# Nanobody designs against a DUF2384 domain-containing protein from Georgenia

The starting nanobody covered a surface of helices and loops, where aromatic and aliphatic side chains lay beside a few acidic ones. This surface belonged to a DUF2384 domain-containing protein from Georgenia, and the sequence used may be a single domain of it.

Target sequence: MAVSERWKALIGPFYTSVDLEWWLGLSEQRIRRRVRAGELLAVRDRSGEAHFPVWQFHPDGRVIEGLSDVWRALGERSAVEKARWMRRSRPDLGGRCPVEALAHAHPADVRTIVAMAAADEVTWAQ

Starting nanobody: QVQLVESGGGLVQVGGSLRLSCVVSGSVRYLPYVGWYRQAPGKRREMVADIILLFDINYAGSVKGRFTISRDNAKKTSYLQMNNVKPEDTGVYYCRLETPRDYWGQGTQVTVSS

Here is the predicted structure of the unmutated complex.
């Protein structure tokens, strides 16, 4: 098992790099470039293998708009910390998690969610 | 702008077989993450099976070995093959496209008679 059951429960499930190469018609190198550019979120297991939370994609393969801005706003948080933030239910989102809100969001709502990420990053509790 | 339509439900005898279909239309590339759920009268909706892209297929314990989920990416269709059905398999079967913007079908009734 490359990832723990805890990770699958908290921030999964995941696509693999091979899944994305096939589904998106992209080379491994182009996928790695998108991760380095902050356009895709990858969580790496102990062997260094990349796992891609499925919830960052629309059914047509496009990444949900605003995700890269949220990840940038969360600053130096780890990939797992960012993914957890995206999946946590929030009262100020009516019980939905940030990724659910972004998937339905009007452009103004995207800016609001990005601002929430920035605010939480400033006061990140340990 | 994604729609899911289930079909293939009906009356089936205990020990028999039935094949359900879920056709997906709209802005979908292949069929990346699809699941089947069922709801018996008076019970909560429960997962039956799901399939994630190339290799990740999961089944509820109660149907493992009897049901098989599959998909045809060209037709954007998922199938649930139900074999050796039991009375407890009776219910409304729904397909779901598992994305942050969840999409559900309207359901198809399966009734297992003795």
């Amino acid at each position: 098992m490359a990832v723990s059951e805890r990770w699958k429960a908290l921030i999964g499930p995941f696509y693999t790099s091979v899944d994305l190469e096939w589904w998106l018609g992209l080379s491994e190198q182009r996928i790695r470039r998108r991760v380095r550019a902050g356009e895709l979120l990858a969580v790496r297991d102990r062997s260094g293998e990349a796992h891609f939370p499925v919830w960052q994609f629309h059914p047509d393969g496009r990444v949900i708009e605003g995700l890269s801005d949220v990840w940038r706003a969360l600053g130096e948080r780890s990939a797992v910390e960012k993914a957890r933030w995206m999946r946590r239910s929030r009262p100020d989102l009516g019980g939905r998690c940030p990724v659910e809100a972004l998937a339905h969001a009007h452009p103004a709502d995207v800016r609001t969610i990005v601002a929430m990420a920035a605010a939480d990053e400033v006061t990140w509790a340990q | 702008q994604v729609q899911l339509v289930e079909s293939g439900g009906g009356l089936v005898q205990v020990g028999g077989s039935l094949r359900l279909s879920c056709v997906v239309s709209g802005s979908v590339r292949y069929l990346p993450y699809v699941g089947w759920y069922r709801q018996a009268p008076g019970k909560r909706r429960e997962m039956v099976a799901d399939i994630i892209l190339l290799f990740d297929i999961n089944y509820a314990g109660s149907v493992k070995g009897r049901f098989t989920i599959s998909r045809d990416n060209a037709k954007k269709t998922s199938y649930l093959q139900m074999n050796n059905v039991k009375p407890e398999d009776t219910g409304v079967y729904y397909c779901r496209l598992e994305t942050p913007r969840d999409y559900w079908g309207q359901g198809t009734q399966v009734t297992v008679s003795s």

Target and binder were modelled together, so every structure and binding outcome here was a prediction, not a measurement. Numbering runs sequentially along each chain, without an antibody scheme. Each design was built from and compared with the reference, meaning the best design up to that point. All swaps were in the binder.

## 1. Position 53

With p.Leu53Gly in CDR2, predicted affinity rose sharply. The leucine had packed against target Tyr15, Asp19, Trp22 and Trp23, whereas glycine only grazed the first three. Fewer contacts thus accompanied a better result, suggesting that the side chain had crowded this patch or that the loop benefited from glycine's flexibility. This design became the reference.

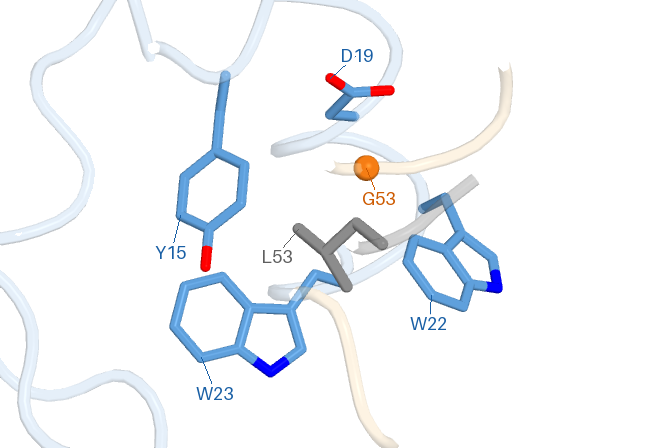
The p.Leu53Gly swap, with the old side chain in gray, the new residue in orange and target Tyr15, Asp19, Trp22 and Trp23 in blue. Each close-up shows one of several predicted models, with close polar atoms joined by dashes; a bond that most other predictions lack is treated as absent in the text.

## 2. Position 58

The CDR2 swap p.Asn58Ser reduced predicted binding. Neither residue made lasting contact with the target. Elsewhere, binder Arg29 lost its backbone hydrogen bond to target Pro59 and its packing on target Asp60, but nothing local explained the loss. Asn58 stayed.

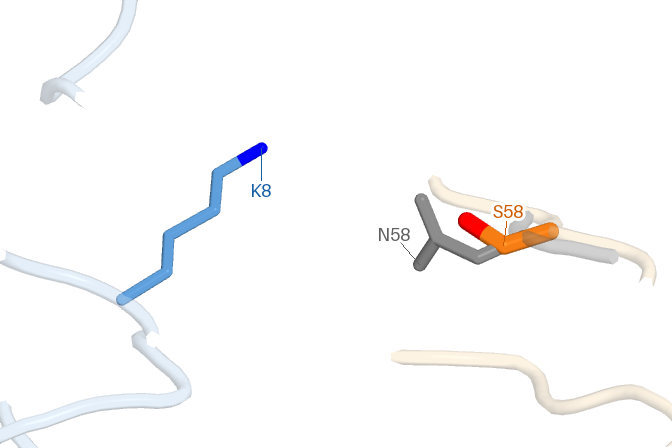
The p.Asn58Ser swap, shown with target Lys8.

## 3. Positions 53 and 101

Together, p.Gly53Asp in CDR2 and p.Arg101Lys in CDR3 were predicted to be severely damaging. The complex could not be modelled reliably, and both were discarded. In the reference, binder Arg101 had packed on target Ala103 and His104 and hydrogen-bonded to the Ala103 backbone. Lysine might have lost that bond, and aspartate might have repelled target Asp19, but the effects were not separated.

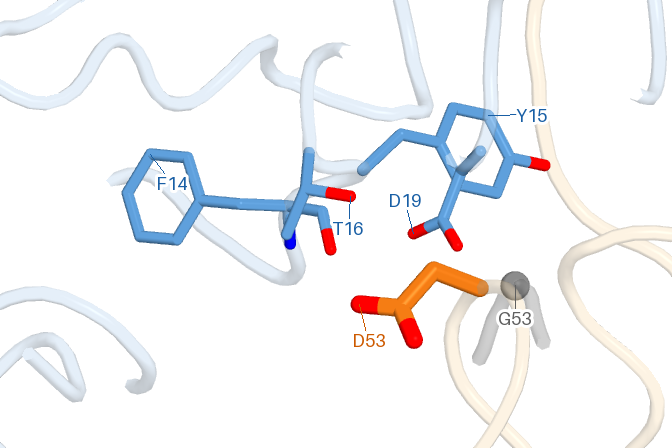
The p.Gly53Asp swap overlaid on the reference pose, with target Phe14, Tyr15, Thr16 and Asp19.

## 4. Position 98

Predicted binding was essentially unchanged by p.Glu98Leu in CDR3. Both side chains rested against target Pro13 and Val54, so this nonpolar contact apparently gained little from removing the charge. The reference kept Glu98.

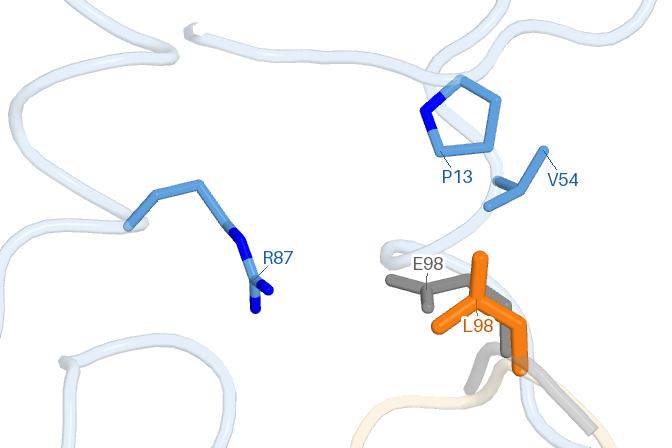
The p.Glu98Leu swap beside target Pro13, Val54 and Arg87.

## 5. Position 52

The CDR2 swap p.Ile52Val was predicted to be tolerated. Valine, one carbon smaller, still reached target Pro13 and Tyr15. Binder Arg29 lost several contacts and binder Pro100 gained one with target Gln56, to no clear net effect. Ile52 was retained.

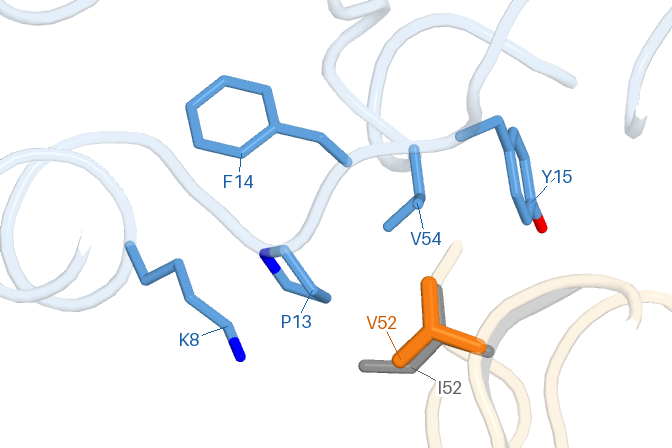
The p.Ile52Val swap near target Pro13, Phe14 and Tyr15.

## 6. Positions 54, 56, 99 and 101

Combining p.Leu54Lys and p.Asp56Asn in CDR2 with p.Thr99Phe and p.Arg101Leu in CDR3 was expected to enhance affinity. Binder Thr99 had touched only target Pro59, while phenylalanine reached target Pro13, Val54, Trp55 and Arg87. Binder Leu101 still packed on target Ala103 and His104, without arginine's hydrogen bond.

Binder Lys54 kept the backbone hydrogen bond to target Asp19 and the packing on Trp22 but gave up Val18, and binder Asn56 made no lasting contact. Broader nonpolar burial by CDR3 was a plausible cause, although no swap was isolated. All four entered the reference.

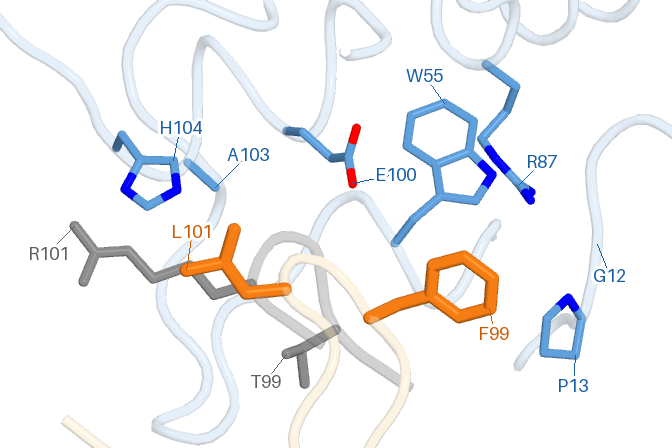
The p.Thr99Phe and p.Arg101Leu swaps among target Pro13, Trp55, Arg87, Ala103 and His104.

## 7. Positions 29, 32, 55 and 101

The set p.Arg29Tyr, p.Pro32Ser, p.Phe55Leu and p.Leu101Arg, spanning all three CDRs, brought a large predicted loss. No dependable binding mode emerged, and the set was dropped. Binder Arg29 had been the best connected of the four, hydrogen-bonding to target Trp23 and Pro59 and packing on Trp23, Leu24 and Asp60. A rigid ring might have fitted poorly there, though the other swaps could also have contributed.

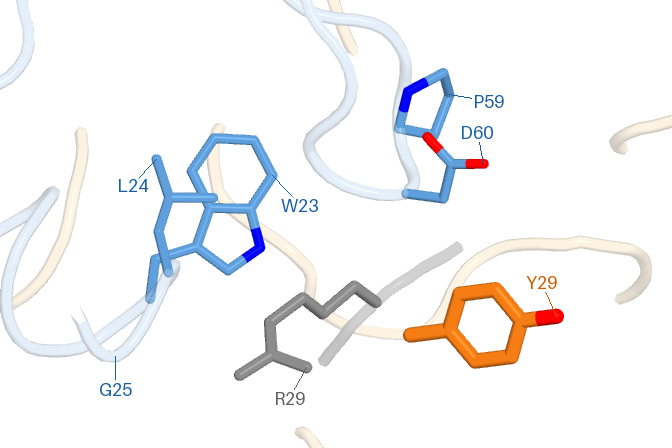
The p.Arg29Tyr swap with target Trp23, Leu24, Pro59 and Asp60.

## 8. Positions 53 and 99

When p.Gly53Asp was paired with p.Phe99His, predicted affinity fell steeply. The binder's placement was uncertain, and neither swap was kept. Histidine put a more polar ring where phenylalanine had met a mostly nonpolar surface. Aspartate at binder position 53 had now appeared in two heavy predicted losses, making it a suspect, though it was never tried alone.

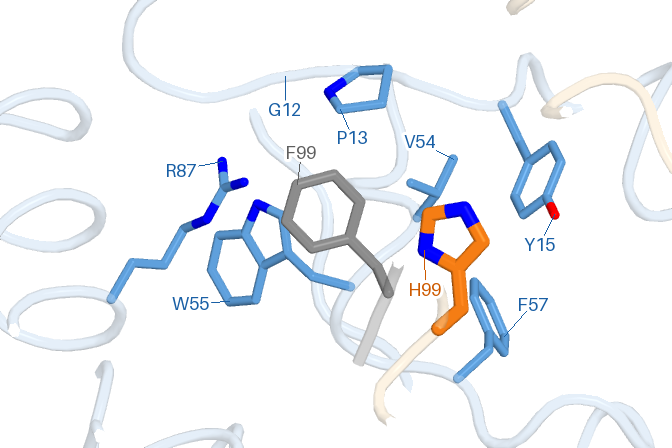
The p.Phe99His swap near target Pro13, Val54, Trp55 and Arg87.

## 9. Positions 32 and 100

The pair p.Pro32Ile in CDR1 and p.Pro100Ile in CDR3 was expected to reduce affinity. Binder Ile32 added target Asp19 and Trp22 to proline's contacts with Tyr15 and Trp23. Binder Ile100 left target Phe57, His58, Ile64 and Ala103 for Trp55, Val99 and Glu100. The branched side chains may have been too bulky, or may have altered the loop shapes. Both prolines remained in the reference.

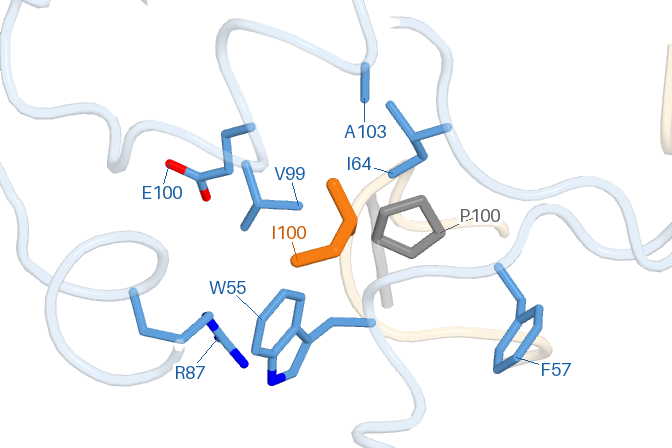
The p.Pro100Ile swap among target Trp55, Phe57, Ile64, Val99 and Glu100.

## 10. Positions 29, 31, 33 and 99

Predicted binding was greatly reduced by p.Arg29Tyr, p.Leu31Tyr and p.Tyr33Thr in CDR1 together with p.Phe99Gln in CDR3. Binder Tyr29 merely brushed target Trp23 and Asp60, with none of arginine's hydrogen bonds. Binder Gln99 hydrogen-bonded to target Tyr15 but kept only Val54 of phenylalanine's packing partners. Binder Thr33 touched target Tyr15 and Val54, and binder Tyr31 stayed clear. Weakening positions 29 and 99 together was a likely cause, and nothing was carried forward.

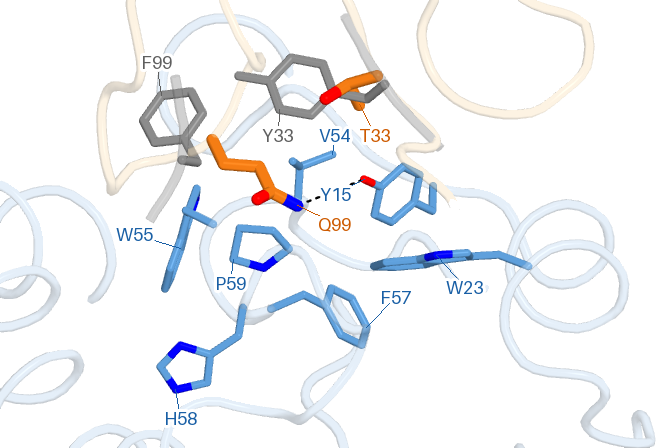
The p.Phe99Gln and p.Tyr33Thr swaps with target Tyr15, Val54 and Trp55.

## 11. Positions 30 and 54

Making p.Tyr30Phe in CDR1 and p.Lys54Leu in CDR2 left predicted affinity about level. Binder Phe30 packed on target Trp22 as well as Trp23. Binder Leu54 regained target Val18 and kept the bond to Asp19, as might be expected for a backbone interaction. This hinted that lysine had not driven the predicted gain in design 6. The reference stood.

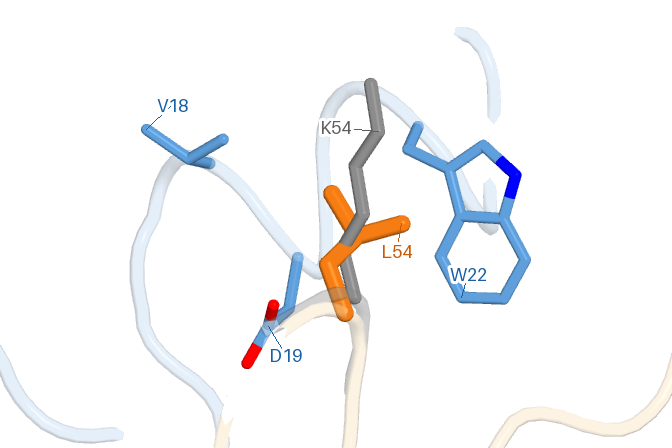
The p.Lys54Leu swap beside target Val18, Asp19 and Trp22.

## 12. Position 32

On its own, p.Pro32Ser was predicted to be tolerated. Serine preserved the packing on target Tyr15 and Trp23 and added a hydrogen bond to Tyr15, while binder Ile52 lost touch with that tyrosine. The swap was therefore unlikely to explain design 7 by itself. It was not adopted.

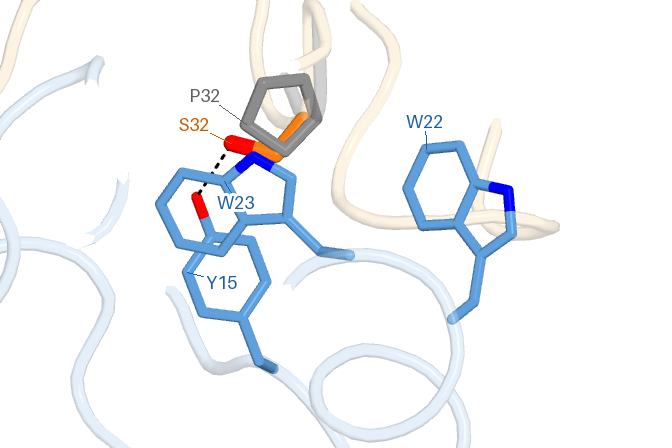
The p.Pro32Ser swap next to target Tyr15, Trp22 and Trp23.

## 13. Positions 29 and 30

The neighbouring swaps p.Arg29Met and p.Tyr30Gln made little difference to predicted binding. Methionine kept arginine's packing on target Trp23, Leu24 and Asp60 and both hydrogen bonds made by its backbone. Binder Gln30 traded packing on target Trp23 for a hydrogen bond to that residue's backbone. A long, flexible side chain seemed to matter more at position 29 than a positive charge. The reference was unchanged.

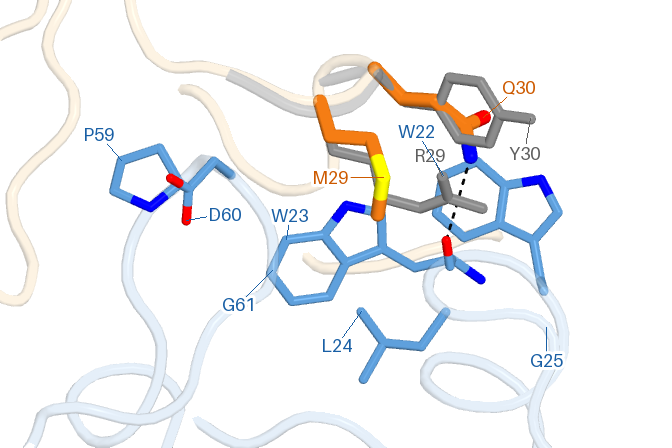
The p.Arg29Met and p.Tyr30Gln swaps with target Trp23, Leu24, Pro59 and Asp60.

## 14. Positions 98 and 100

In CDR3, p.Glu98Thr with p.Pro100Ala gave a predicted gain. Binder Ala100 exchanged proline's packing for backbone hydrogen bonds with target Trp55 and Phe57. Unlike proline, alanine has a backbone NH to donate, and its small size may have let the chains approach closely. Binder Phe99 now lay against target Trp23, Phe57, His58 and Pro59, while binder Thr98 only grazed target Tyr15 and Val54. The new bonds offered a likely explanation, but the swaps were tested only as a pair. Both joined the reference.

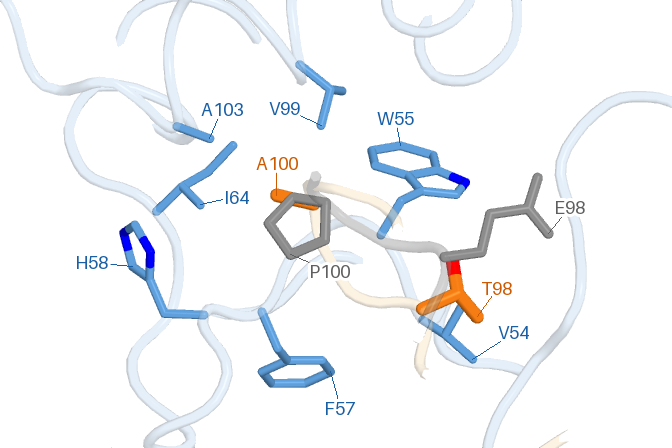
The p.Pro100Ala and p.Glu98Thr swaps near target Val54, Trp55, Phe57 and His58.

## 15. Positions 28, 32, 53 and 101

The combination of p.Val28Asn, p.Pro32Asn, p.Gly53Ile and p.Leu101Phe was predicted to be highly damaging. It yielded no trustworthy complex and was set aside. Isoleucine returned bulk to binder position 53, and phenylalanine enlarged a residue lying against target Glu100, Ala103 and His104. Either might have crowded the interface, and the two CDR1 asparagines could not be ruled out.

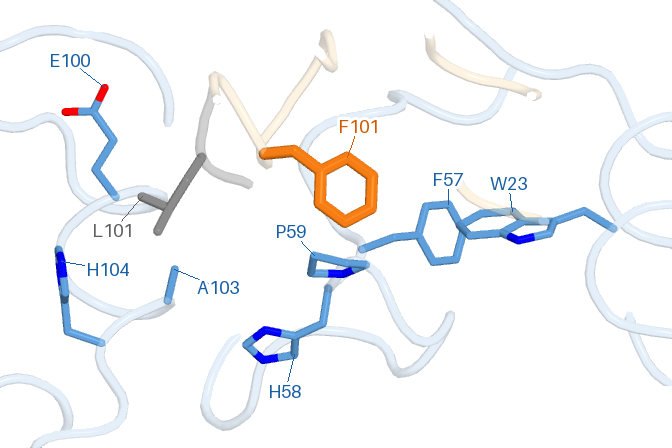
The p.Leu101Phe swap overlaid on the reference pose, with target Glu100, Ala103 and His104.

## 16. Position 53

The single reversal p.Gly53Leu caused a steep fall in predicted affinity. Leucine again packed on target Tyr15, Asp19, Trp22 and Trp23, but the binder shifted. Binder Arg29 lost its hydrogen bond to the target Trp23 backbone, and binder Tyr30 left target Trp22. Target Arg87 gained a salt bridge with binder Asp102 but also came near the like charge of binder Arg96. This mirrored design 1 and supported the crowding interpretation, so Gly53 stayed.

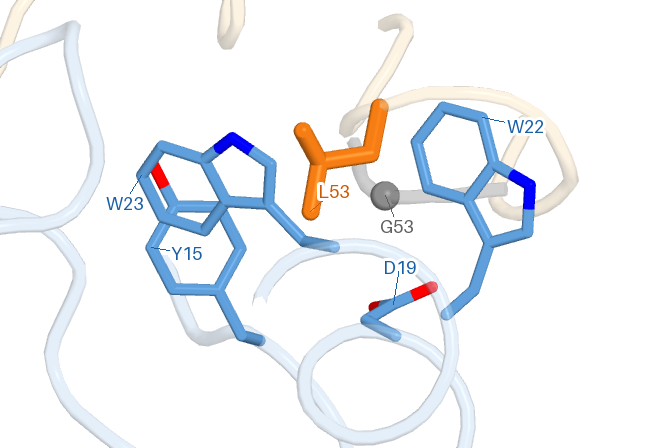
The p.Gly53Leu swap facing target Tyr15, Asp19, Trp22 and Trp23.

## 17. Position 99

With p.Phe99Trp, predicted binding held about steady. The larger ring met the same target residues, Trp23, Phe57, His58 and Pro59. Binder Ala100 lost its backbone bond to target Trp55, and binder Arg29 lost one to target Trp23, perhaps offsetting any extra burial. Phe99 was kept.

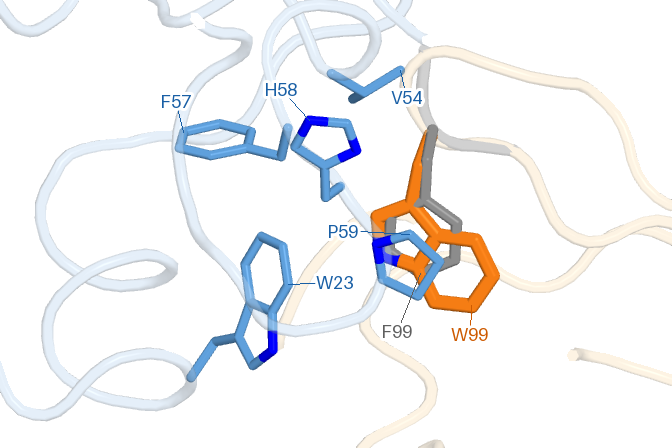
The p.Phe99Trp swap among target Trp23, Phe57, His58 and Pro59.

## 18. Position 55

The CDR2 swap p.Phe55Asn was predicted to be neutral. Phenylalanine had only skimmed target Val18 and Asp19, and asparagine made no lasting contact, consistent with a peripheral position. The reference kept Phe55.

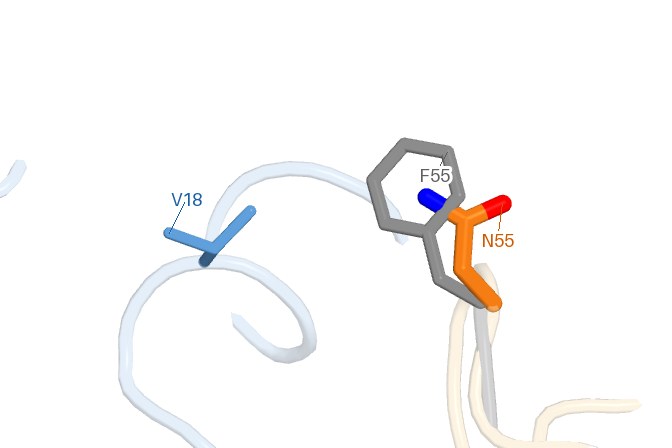
The p.Phe55Asn swap near target Val18.

## The resulting nanobody

Design 14 was the best overall, with a confidently modelled interface and much higher predicted affinity than the start. It carried p.Leu53Gly, p.Leu54Lys, p.Asp56Asn, p.Glu98Thr, p.Thr99Phe, p.Pro100Ala and p.Arg101Leu.

Final sequence: QVQLVESGGGLVQVGGSLRLSCVVSGSVRYLPYVGWYRQAPGKRREMVADIIGKFNINYAGSVKGRFTISRDNAKKTSYLQMNNVKPEDTGVYYCRLTFALDYWGQGTQVTVSS

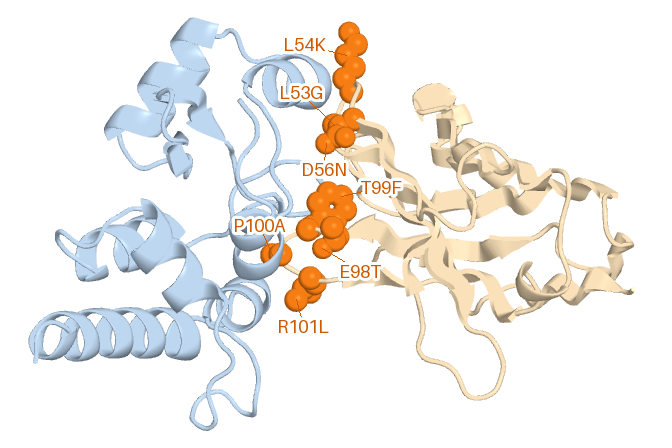
The final complex, with the target in pale blue, the binder in pale orange and side chains differing from the start as orange spheres.

## What the predictions favored on this target

The clearest preference was for glycine at binder position 53, opposite target Tyr15, Asp19, Trp22 and Trp23. Around it, the models favored a long, flexible residue at binder position 29, reaching target Trp23 and Asp60, and a small one at 32. Isoleucine or valine at 52 covered target Pro13 and Tyr15, while lysine or leucine at 54 supplied a backbone bond to target Asp19.

In CDR3, the favored arrangement was a large aromatic at 99 against target Trp23 and Phe57 to Pro59, alanine at 100 bonding to the target Trp55 and Phe57 backbone, and leucine at 101 against target Ala103 and His104. These residues were introduced in groups, so their individual shares remained uncertain.

The predictions argued most directly against leucine at binder position 53 and serine at 58. Aspartate or isoleucine at 53, tyrosine at 29, isoleucine at 32 or 100, and polar replacements for Phe99 appeared only in combinations with reduced predicted binding. Added contacts did not reliably help, and the models appeared to favor leaving room for the binder's backbone to sit close to the target.